Researcher: A tyrosine on a helix of our target, the HTH-type transcriptional repressor CzrA from the PVC group, meets two helices of a 68-residue minibinder.

The target sequence is: MDLVRIYECLCDRTRLRILALLGGGPLCVCEIQEVLGEPQVKVSKHLAYLKSRGLVQARREGNWMHYGLPARPTPELRANLACLQDCVSEDPVFKRDARKLAAVRGCACAPAVRSGAKRSHR

The starting binder is: QSLAERMKKIMEKPEDREIKKPMLVRYFTKVIEKTKSEDLFKEYVEVLRAVLTEKEHRRAVRRLRAAL

Predicted complex (target, then binder):
């Protein structure tokens, strides 16, 4: 995957937030929508775009679709995803997203149980 | 079309510039650190000239050179 294609995918605020959220593991589409506070059509469009470009993978788990980062990313993609995490670690929008995700994880949208996960709020 | 021209076009949008620019500099630094390639260094300097301000570019080139 070439650098230009990767950065084309990164030139949208919503896509940056999606990719950062997925850094912690796969999420169902409803969790992503709730954290972002964006319309379902817009979020689904960005996920389809990212999937078609190889930046996310979709997988059915029980009754729900989950999106995650590729299991076997190219070295170039892997390095840029790591750079994203490093660059957003102190960004207030991305930190708020992480807090909102922790609150959302009480939702029954994820049929797979993440062992040992605890949330401070529902 | 050169890498610099292609990256300039996609990086022109102002959204999240404070994230995309340091991401690119960090990524280029990692590649130079691993490869020690003077040819890539020269190419990356030109890419960064197309997407950074003059002040940002001087700072970034110093970092890339130190990695070389």
């Amino acid at each position: 995957m070439d650098l230009v294609r990767i950065y084309e995918c990164l030139c949208d605020r919503t896509r940056l937030r999606i990719l950062a959220l997925l850094g912690g593991g796969p999420l169902c589409v409803c969790e992503i929508q709730e954290v972002l506070g964006e319309p379902q059509v817009k979020v689904s469009k960005h996920l389809a775009y990212l999937k078609s470009r190889g930046l996310v993978q979709a997988r059915r788990e029980g009754n729900w679709m989950h999106y995650g980062l590729p299991a076997r990313p190219t070295p170039e993609l892997r390095a840029n995803l790591a750079c994203l995490q490093d660059c957003v670690s102190e960004d207030p929008v991305f930190k708020r997203d992480a807090r909102k995700l922790a609150a959302v994880r009480g939702c029954a949208c994820a049929p797979a149980v993440r062992s040992g996960a605890k949330r401070s709020h529902r | 079309q050169s890498l610099a021209e292609r990256m300039k076009k996609i990086m022109e949008k102002p959204e999240d510039r404070e994230i995309k620019k340091p991401m690119l500099v960090r990524y280029f630094t990692k590649v130079i650190e691993k490869t020690k390639s003077e040819d890539l260094f020269k190419e990356y300097v030109e890419v960064l000239r197309a997407v950074l301000t003059e002040k940002e570019h001087r700072r970034a080139v110093r970092r890339l050179r130190a990695a070389l």

How do they fit together?

Modeller: All structures and effects here are computed predictions, untested by experiment. That tyrosine, target Tyr7, touches Met7 and Ile10 on binder helix 1, and Met23 and Leu24 on helix 2. Binder Arg6, Asp16 and Arg26 form salt bridges with target Asp2, Arg13 and Asp86, respectively.

Researcher: Each step alters the best design so far. True or false: the binder swap Tyr27Asn would boost affinity.

Modeller: False; predicted affinity falls sharply. Tyr27, on helix 2, rests against target Leu3, Glu76, Ala79 and Asn80. With asparagine, no reliable bound arrangement emerges, perhaps because a short amide cannot cover the surface the ring does.

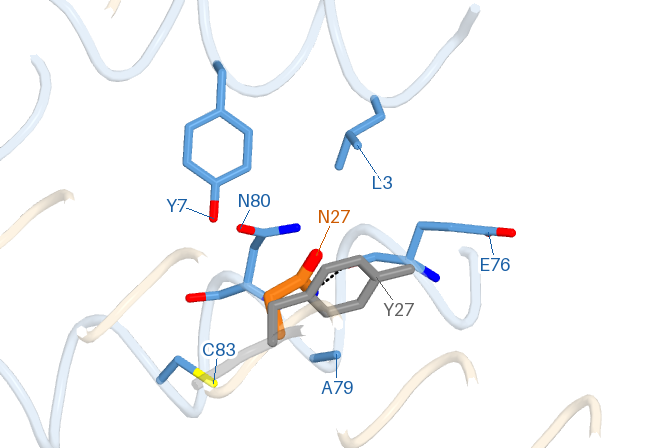
Binder Tyr27Asn, with the old side chain gray, the new one orange, and target residues including Leu3, Ala79 and Asn80 blue. Here and below, any dashes link polar atoms that lie close in one sampled model; some don't hold up in repeat predictions, and the text doesn't count them.

Researcher: Characterise the combined effect of Met7Val, Lys20Gln, Tyr27Phe and Phe28Tyr.

Modeller: Very unfavourable: predicted binding suffers badly. On helix 1, Met7 touches target Leu3, Val4 and Tyr7; on helix 2, Lys20 meets target Cys11, and both rings meet target Leu3. The variant cannot be placed confidently, so the contacts do not reveal which swap hurts.

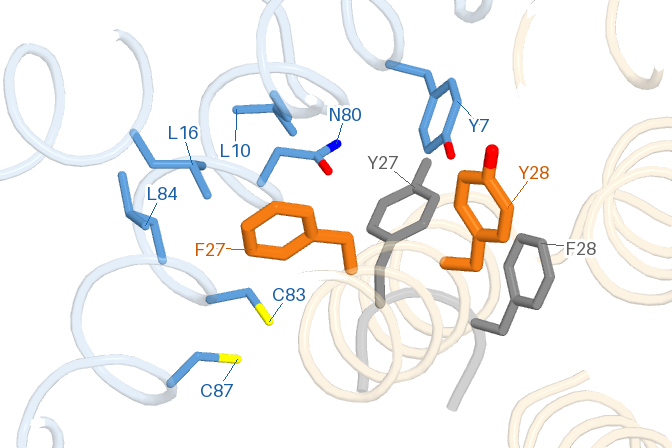
Tyr27Phe and Phe28Tyr, with target residues including Tyr7, Asn80 and Cys83.

Researcher: True or false: Tyr27Leu binds less tightly than the best design so far.

Modeller: True, far less tightly in the prediction, and its position on the target is uncertain. Hydrophobicity alone seems insufficient to replace tyrosine's reach between target Leu3 and Asn80.

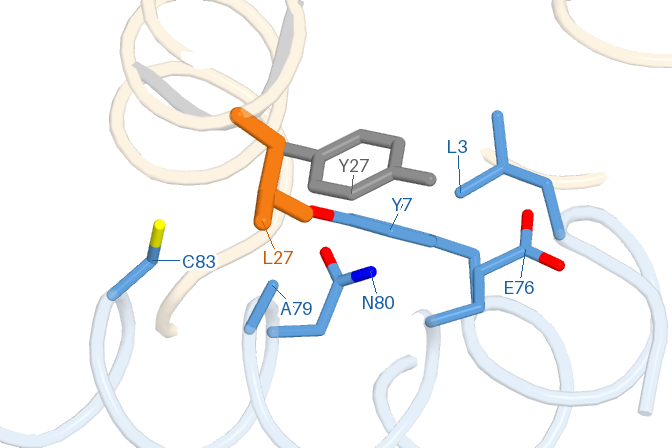
Tyr27Leu laid onto the earlier design's pose, with target residues including Leu3, Glu76 and Asn80.

Researcher: Would Lys20Arg boost affinity?

Modeller: Yes, predicted affinity goes up, and the swap is kept. Lysine on helix 2 touches target Cys11, whereas arginine also reaches target Leu10. Binder Lys13 gains contact with Cys11 too. Since the charge is unchanged, extra packing is the likelier explanation.

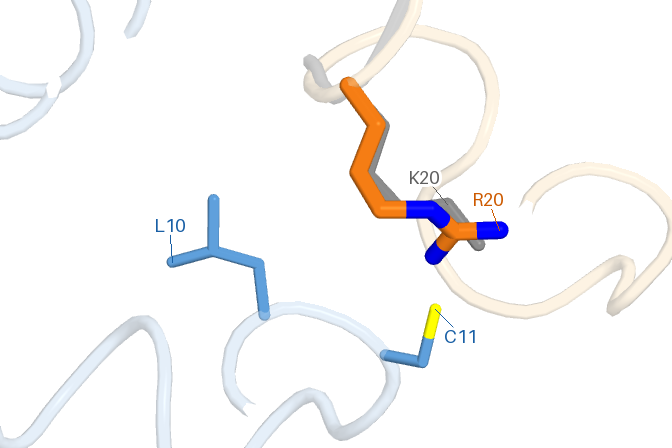
Lys20Arg beside target Leu10 and Cys11.

Researcher: Characterise the effect of Arg20Gly.

Modeller: Unfavourable: modelled binding suffers, so arginine stays. Glycine gives up target Leu10 and Cys11 and only grazes Tyr7. Binder Asp16 gains contact with target Cys11 but loses its salt bridge to Arg13. Removing the side chain probably leaves a gap, and glycine may also loosen the helix.

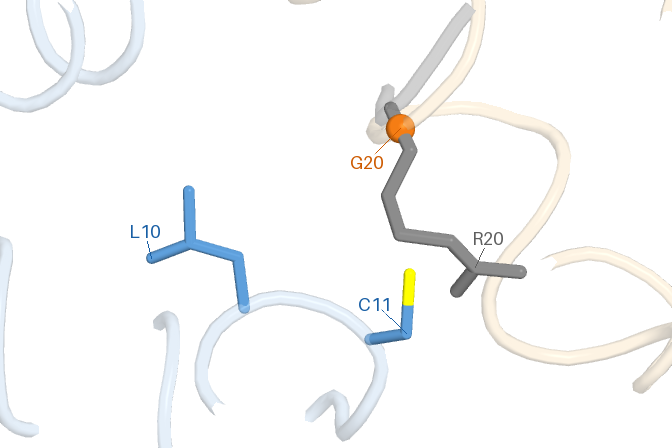
Arg20Gly beside target Leu10 and Cys11.

Researcher: True or false: a variant with Leu3Lys, Arg6Trp, Leu24Met and Phe28Tyr binds less tightly.

Modeller: True, predicted binding is much weaker. On helix 1, Lys3 loses leucine's faint touch on target Val4, while Trp6 keeps Val4 but cannot form the salt bridge to Asp2. On helix 2, Met24 only brushes target Tyr7, where leucine has packing and a backbone hydrogen bond, and Tyr28 lets go of target Leu3. Any of these losses could contribute.

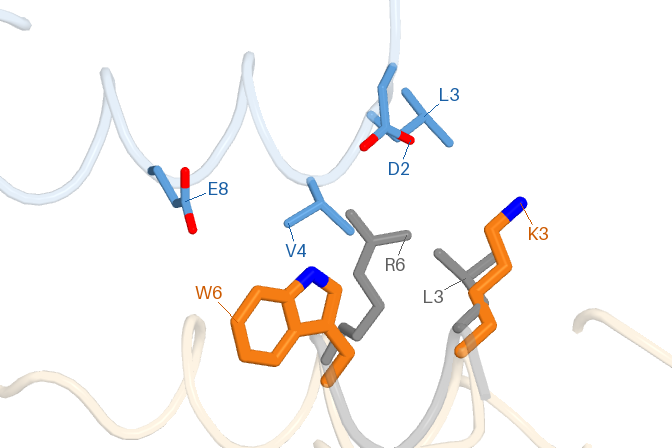
Arg6Trp and Leu3Lys, with target Asp2, Leu3, Val4 and Glu8.

Researcher: True or false: Asp16Glu would raise affinity.

Modeller: False; computed affinity drops steeply. Asp16, in the loop between the binder's interface helices, pairs with target Arg13 and touches Leu16. Glutamate keeps the charge, yet the variant has no dependable placement. Its extra methylene may fit this loop poorly.

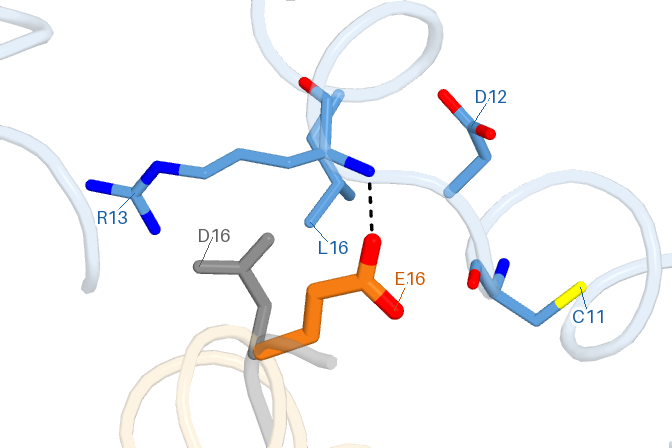
Asp16Glu with target Cys11, Asp12, Arg13 and Leu16.

Researcher: How would you characterise Arg26Tyr?

Modeller: Strongly unfavourable for predicted binding. Arg26, on helix 2, lies against target Cys83 and pairs with Asp86. Tyrosine touches target Ala79 and Cys83 but loses Asp86, and binder Lys30 leaves Cys83. The new packing apparently cannot make up for the charge pair.

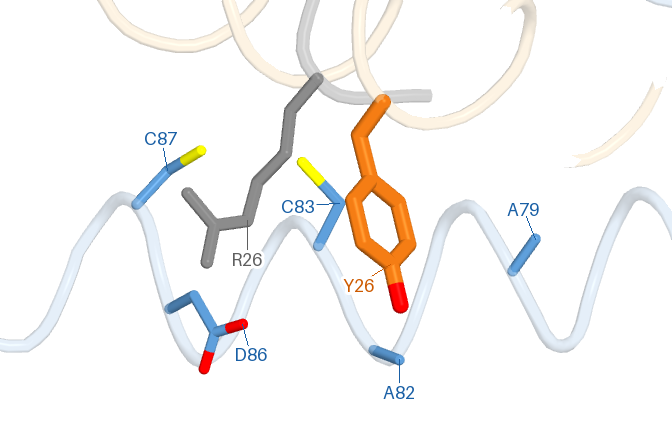
Arg26Tyr with target residues including Ala79, Cys83 and Asp86.

Researcher: Does Arg20Val bind less tightly than the best design so far?

Modeller: No, it is predicted to bind more tightly, and valine is carried forward. It keeps target Cys11 and trades Leu10 for Tyr7. Elsewhere, binder Leu3 gains target Leu3 and binder Met23 gains target Cys83, though some other contacts lapse. A compact hydrophobic group seems to suit this largely nonpolar patch better than a long charged one.

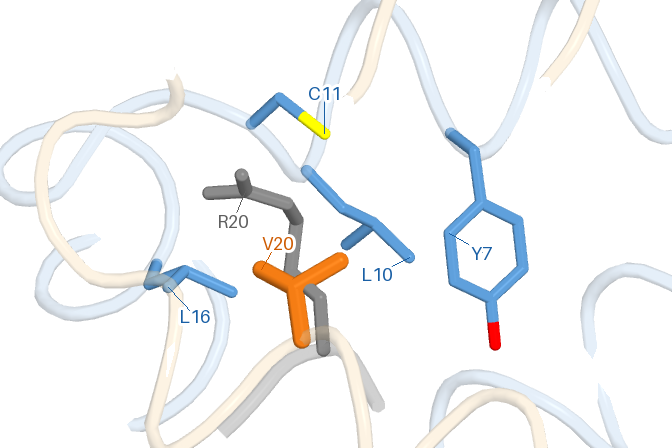
Arg20Val with target Tyr7, Leu10, Cys11 and Leu16.

Researcher: True or false: Ile10Trp, Asp16Gln, Met23Leu and Leu24Phe together would boost affinity.

Modeller: False; expected affinity plunges, and no trustworthy complex emerges. Beforehand, binder Ile10 and Leu24 contact target Tyr7, Asp16 pairs with target Arg13, and Met23 sits among target Leu10, Cys83, Leu84 and Cys87. Larger rings might crowd Tyr7, but this step isolates no cause.

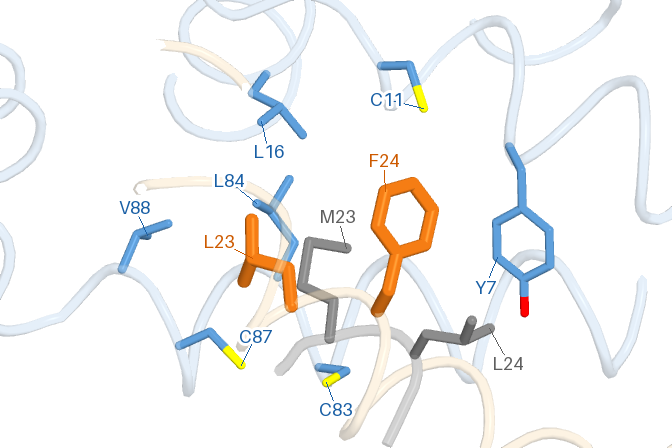
Met23Leu and Leu24Phe, with target residues including Tyr7, Leu84 and Cys87.

Researcher: Characterise Glu15Arg, Ile19Tyr, Pro22Met and Arg26Phe together.

Modeller: Unfavourable: modelled binding weakens. In the loop, Arg15 removes a negative charge near target Asp12 but finds no lasting partner. On helix 2, Tyr19 trades target Val88 for a hydrogen bond to Asp91, and Met22 meets target Cys87 more fully than proline. Phe26 still touches target Asp86, without the salt bridge. That loss may outweigh the gains, as Arg26Tyr suggests.

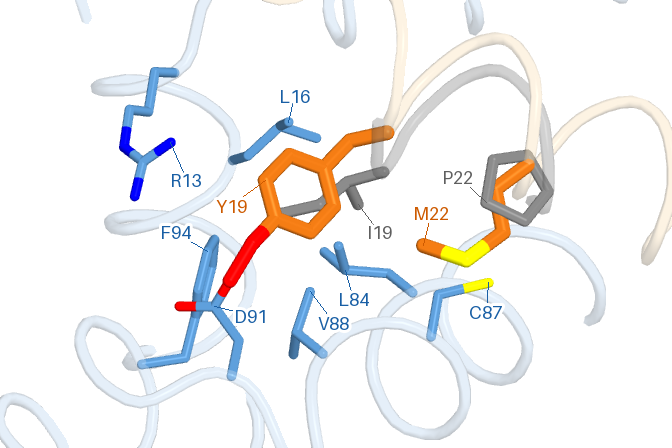
Ile19Tyr and Pro22Met, with target residues including Cys87, Val88, Asp91 and Phe94.

Researcher: True or false: the Ile10Val variant binds less tightly.

Modeller: False; predicted binding is roughly equal, and the best design so far stands. The shorter helix 1 side chain keeps target Tyr7 and Glu8 but loses Val4. Binder Asp16 gains a hydrogen bond to the backbone of target Asp12, while binder Met23 sheds some packing, so the changes may cancel.

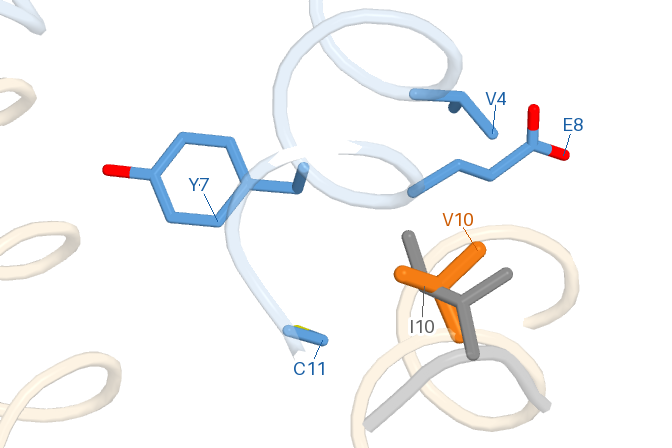
Ile10Val with target Val4, Tyr7, Glu8 and Cys11.

Researcher: Would Met11Phe boost affinity?

Modeller: No, computed affinity stays level, so this step is not adopted. Methionine on helix 1 only skims target Cys11, whereas phenylalanine lies against both Cys11 and Tyr7. The contacts do not explain why that brings no clear gain.

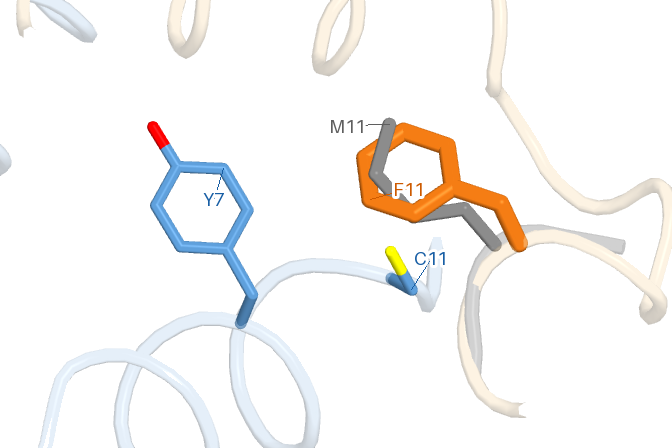
Met11Phe beside target Tyr7 and Cys11.

Researcher: Characterise the effect of Ile10Phe, Val20Trp, Leu24Phe and Arg26Tyr.

Modeller: Very unfavourable: predicted binding suffers greatly, with the bound geometry unresolved. Binder Ile10, Val20 and Leu24 all touch target Tyr7, so aromatic replacements could overfill that space. However, Arg26Tyr is very costly even alone, so crowding is only a possibility.

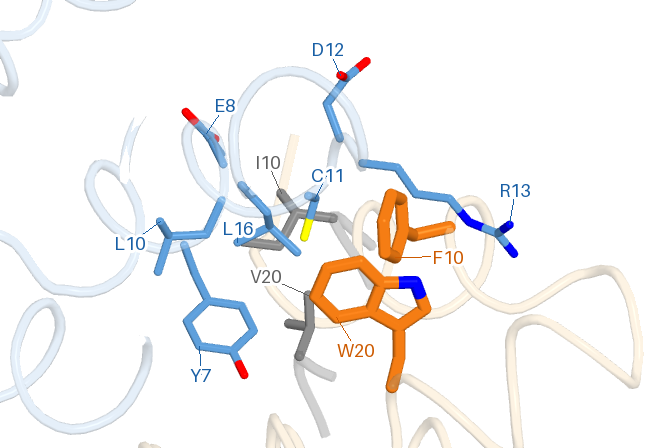
Val20Trp and Ile10Phe, with target residues including Tyr7, Leu10 and Cys11.

Researcher: True or false: a variant with Arg6Lys, Ile10Val, Met11Phe and Asp16Ser binds less tightly.

Modeller: False; it is predicted to bind more tightly, and all four swaps are kept. Lys6 retains target Val4 but loses the salt bridge to Asp2. Val10 trades target Val4 for Cys11, and Phe11 covers target Tyr7 and Cys11. In the loop, Ser16 leaves target Arg13 for Cys11 and Asp12. Closer packing around Cys11 may compensate for the lost charge pairs. Val10 and Phe11 are each neutral alone, and no single swap can take the credit.

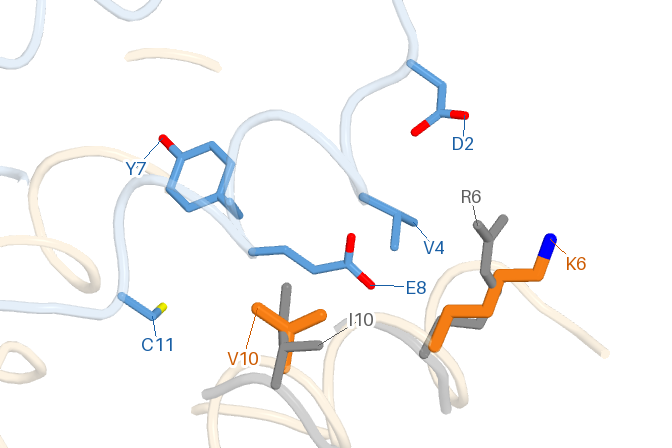
Ile10Val and Arg6Lys, with target Asp2, Val4, Tyr7, Glu8 and Cys11.

Researcher: True or false: Phe28Arg would boost affinity.

Modeller: False; modelled affinity goes far down. Phe28, on helix 2, rests on target Leu3, which arginine scarcely reaches, and binder Val20 loses contact with target Leu16. A flexible, charged side chain is probably a poor cover for the nonpolar leucine.

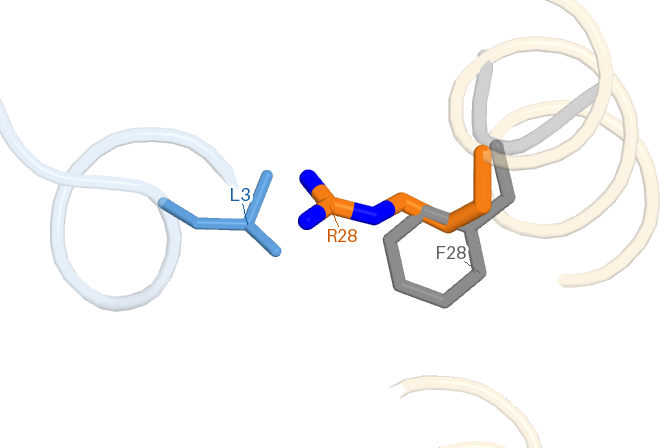
Phe28Arg beside target Leu3.

Researcher: Characterise the effect of Lys6Gln.

Modeller: Neutral: predicted binding is essentially unaltered, and lysine stays. Both side chains touch target Val4 from helix 1, suggesting that in this design the contact needs no positive charge.

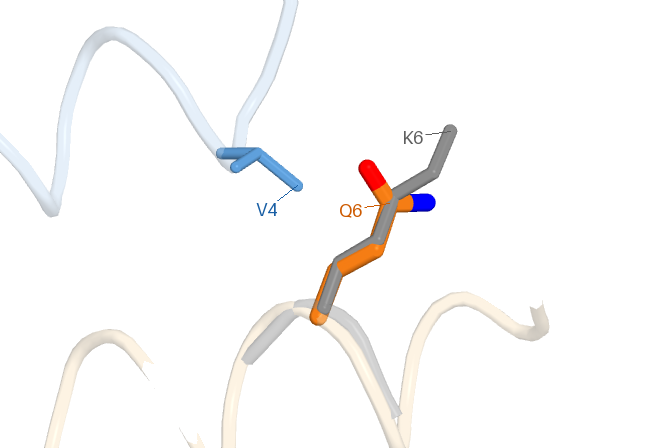
Lys6Gln beside target Val4.

Researcher: Does Tyr27Ser bind less tightly than the best design so far?

Modeller: Yes, it is expected to bind far less tightly. Serine keeps target Ala79 and Asn80, even hydrogen bonding to Asn80, but loses Leu3. Binder Ser16 also leaves target Asp12. As with asparagine and leucine, a smaller side chain seems unable to stand in for the ring.

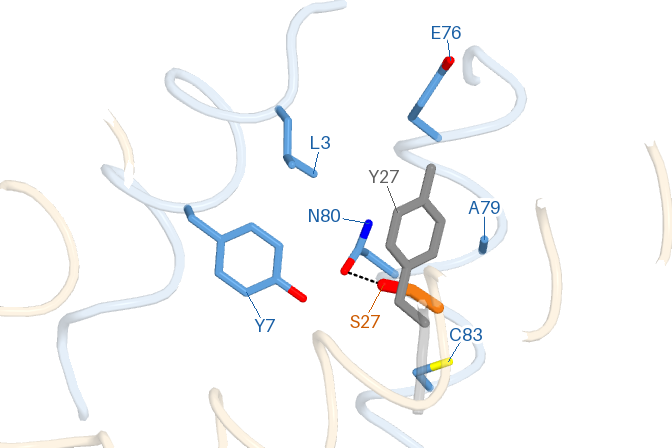
Tyr27Ser with target residues including Leu3, Ala79 and Asn80.

Researcher: Which design comes out best overall?

Modeller: The one carrying Arg6Lys, Ile10Val, Met11Phe, Asp16Ser and Lys20Val relative to the start. It fares far better than the start in the predictions, and its interface is modelled with confidence.

Its sequence is: QSLAEKMKKVFEKPESREIVKPMLVRYFTKVIEKTKSEDLFKEYVEVLRAVLTEKEHRRAVRRLRAAL

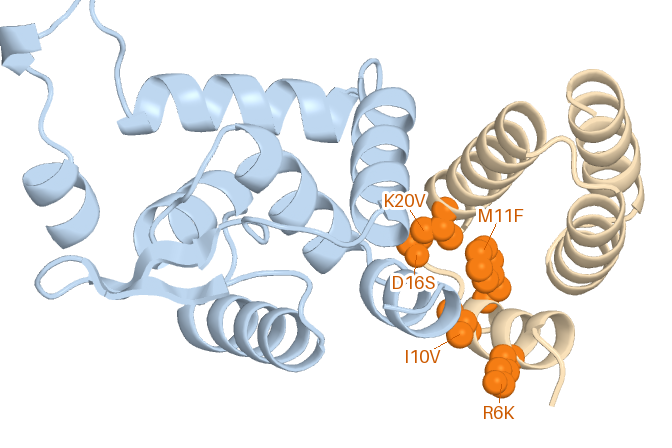
The whole final complex, with the target pale blue, the binder pale orange and side chains that differ from the start as orange spheres.

Researcher: What does this target want from a binder?

Modeller: The predictions favour a hydrophobic face around target Tyr7 and Cys11, built from binder Met7, Val10, Phe11, Val20 and Leu24, with Met23 against target Cys83, Leu84 and Cys87, and Ile19 against target Leu16, Val88 and Phe94. Single swaps give the clearest guidance on helix 2: compact valine at 20, arginine at 26 to pair with target Asp86, and the rings of Tyr27 and Phe28 against target Leu3. Binder positions 6, 10 and 11 are more forgiving, and position 16 appears to prefer a short polar side chain.

They argue against shrinking binder Tyr27, placing arginine at 28 or glycine at 20, lengthening position 16, or exchanging Arg26 for an aromatic residue. Several bulky rings at positions 10, 20 and 24 also look risky, though that evidence comes only from combined swaps.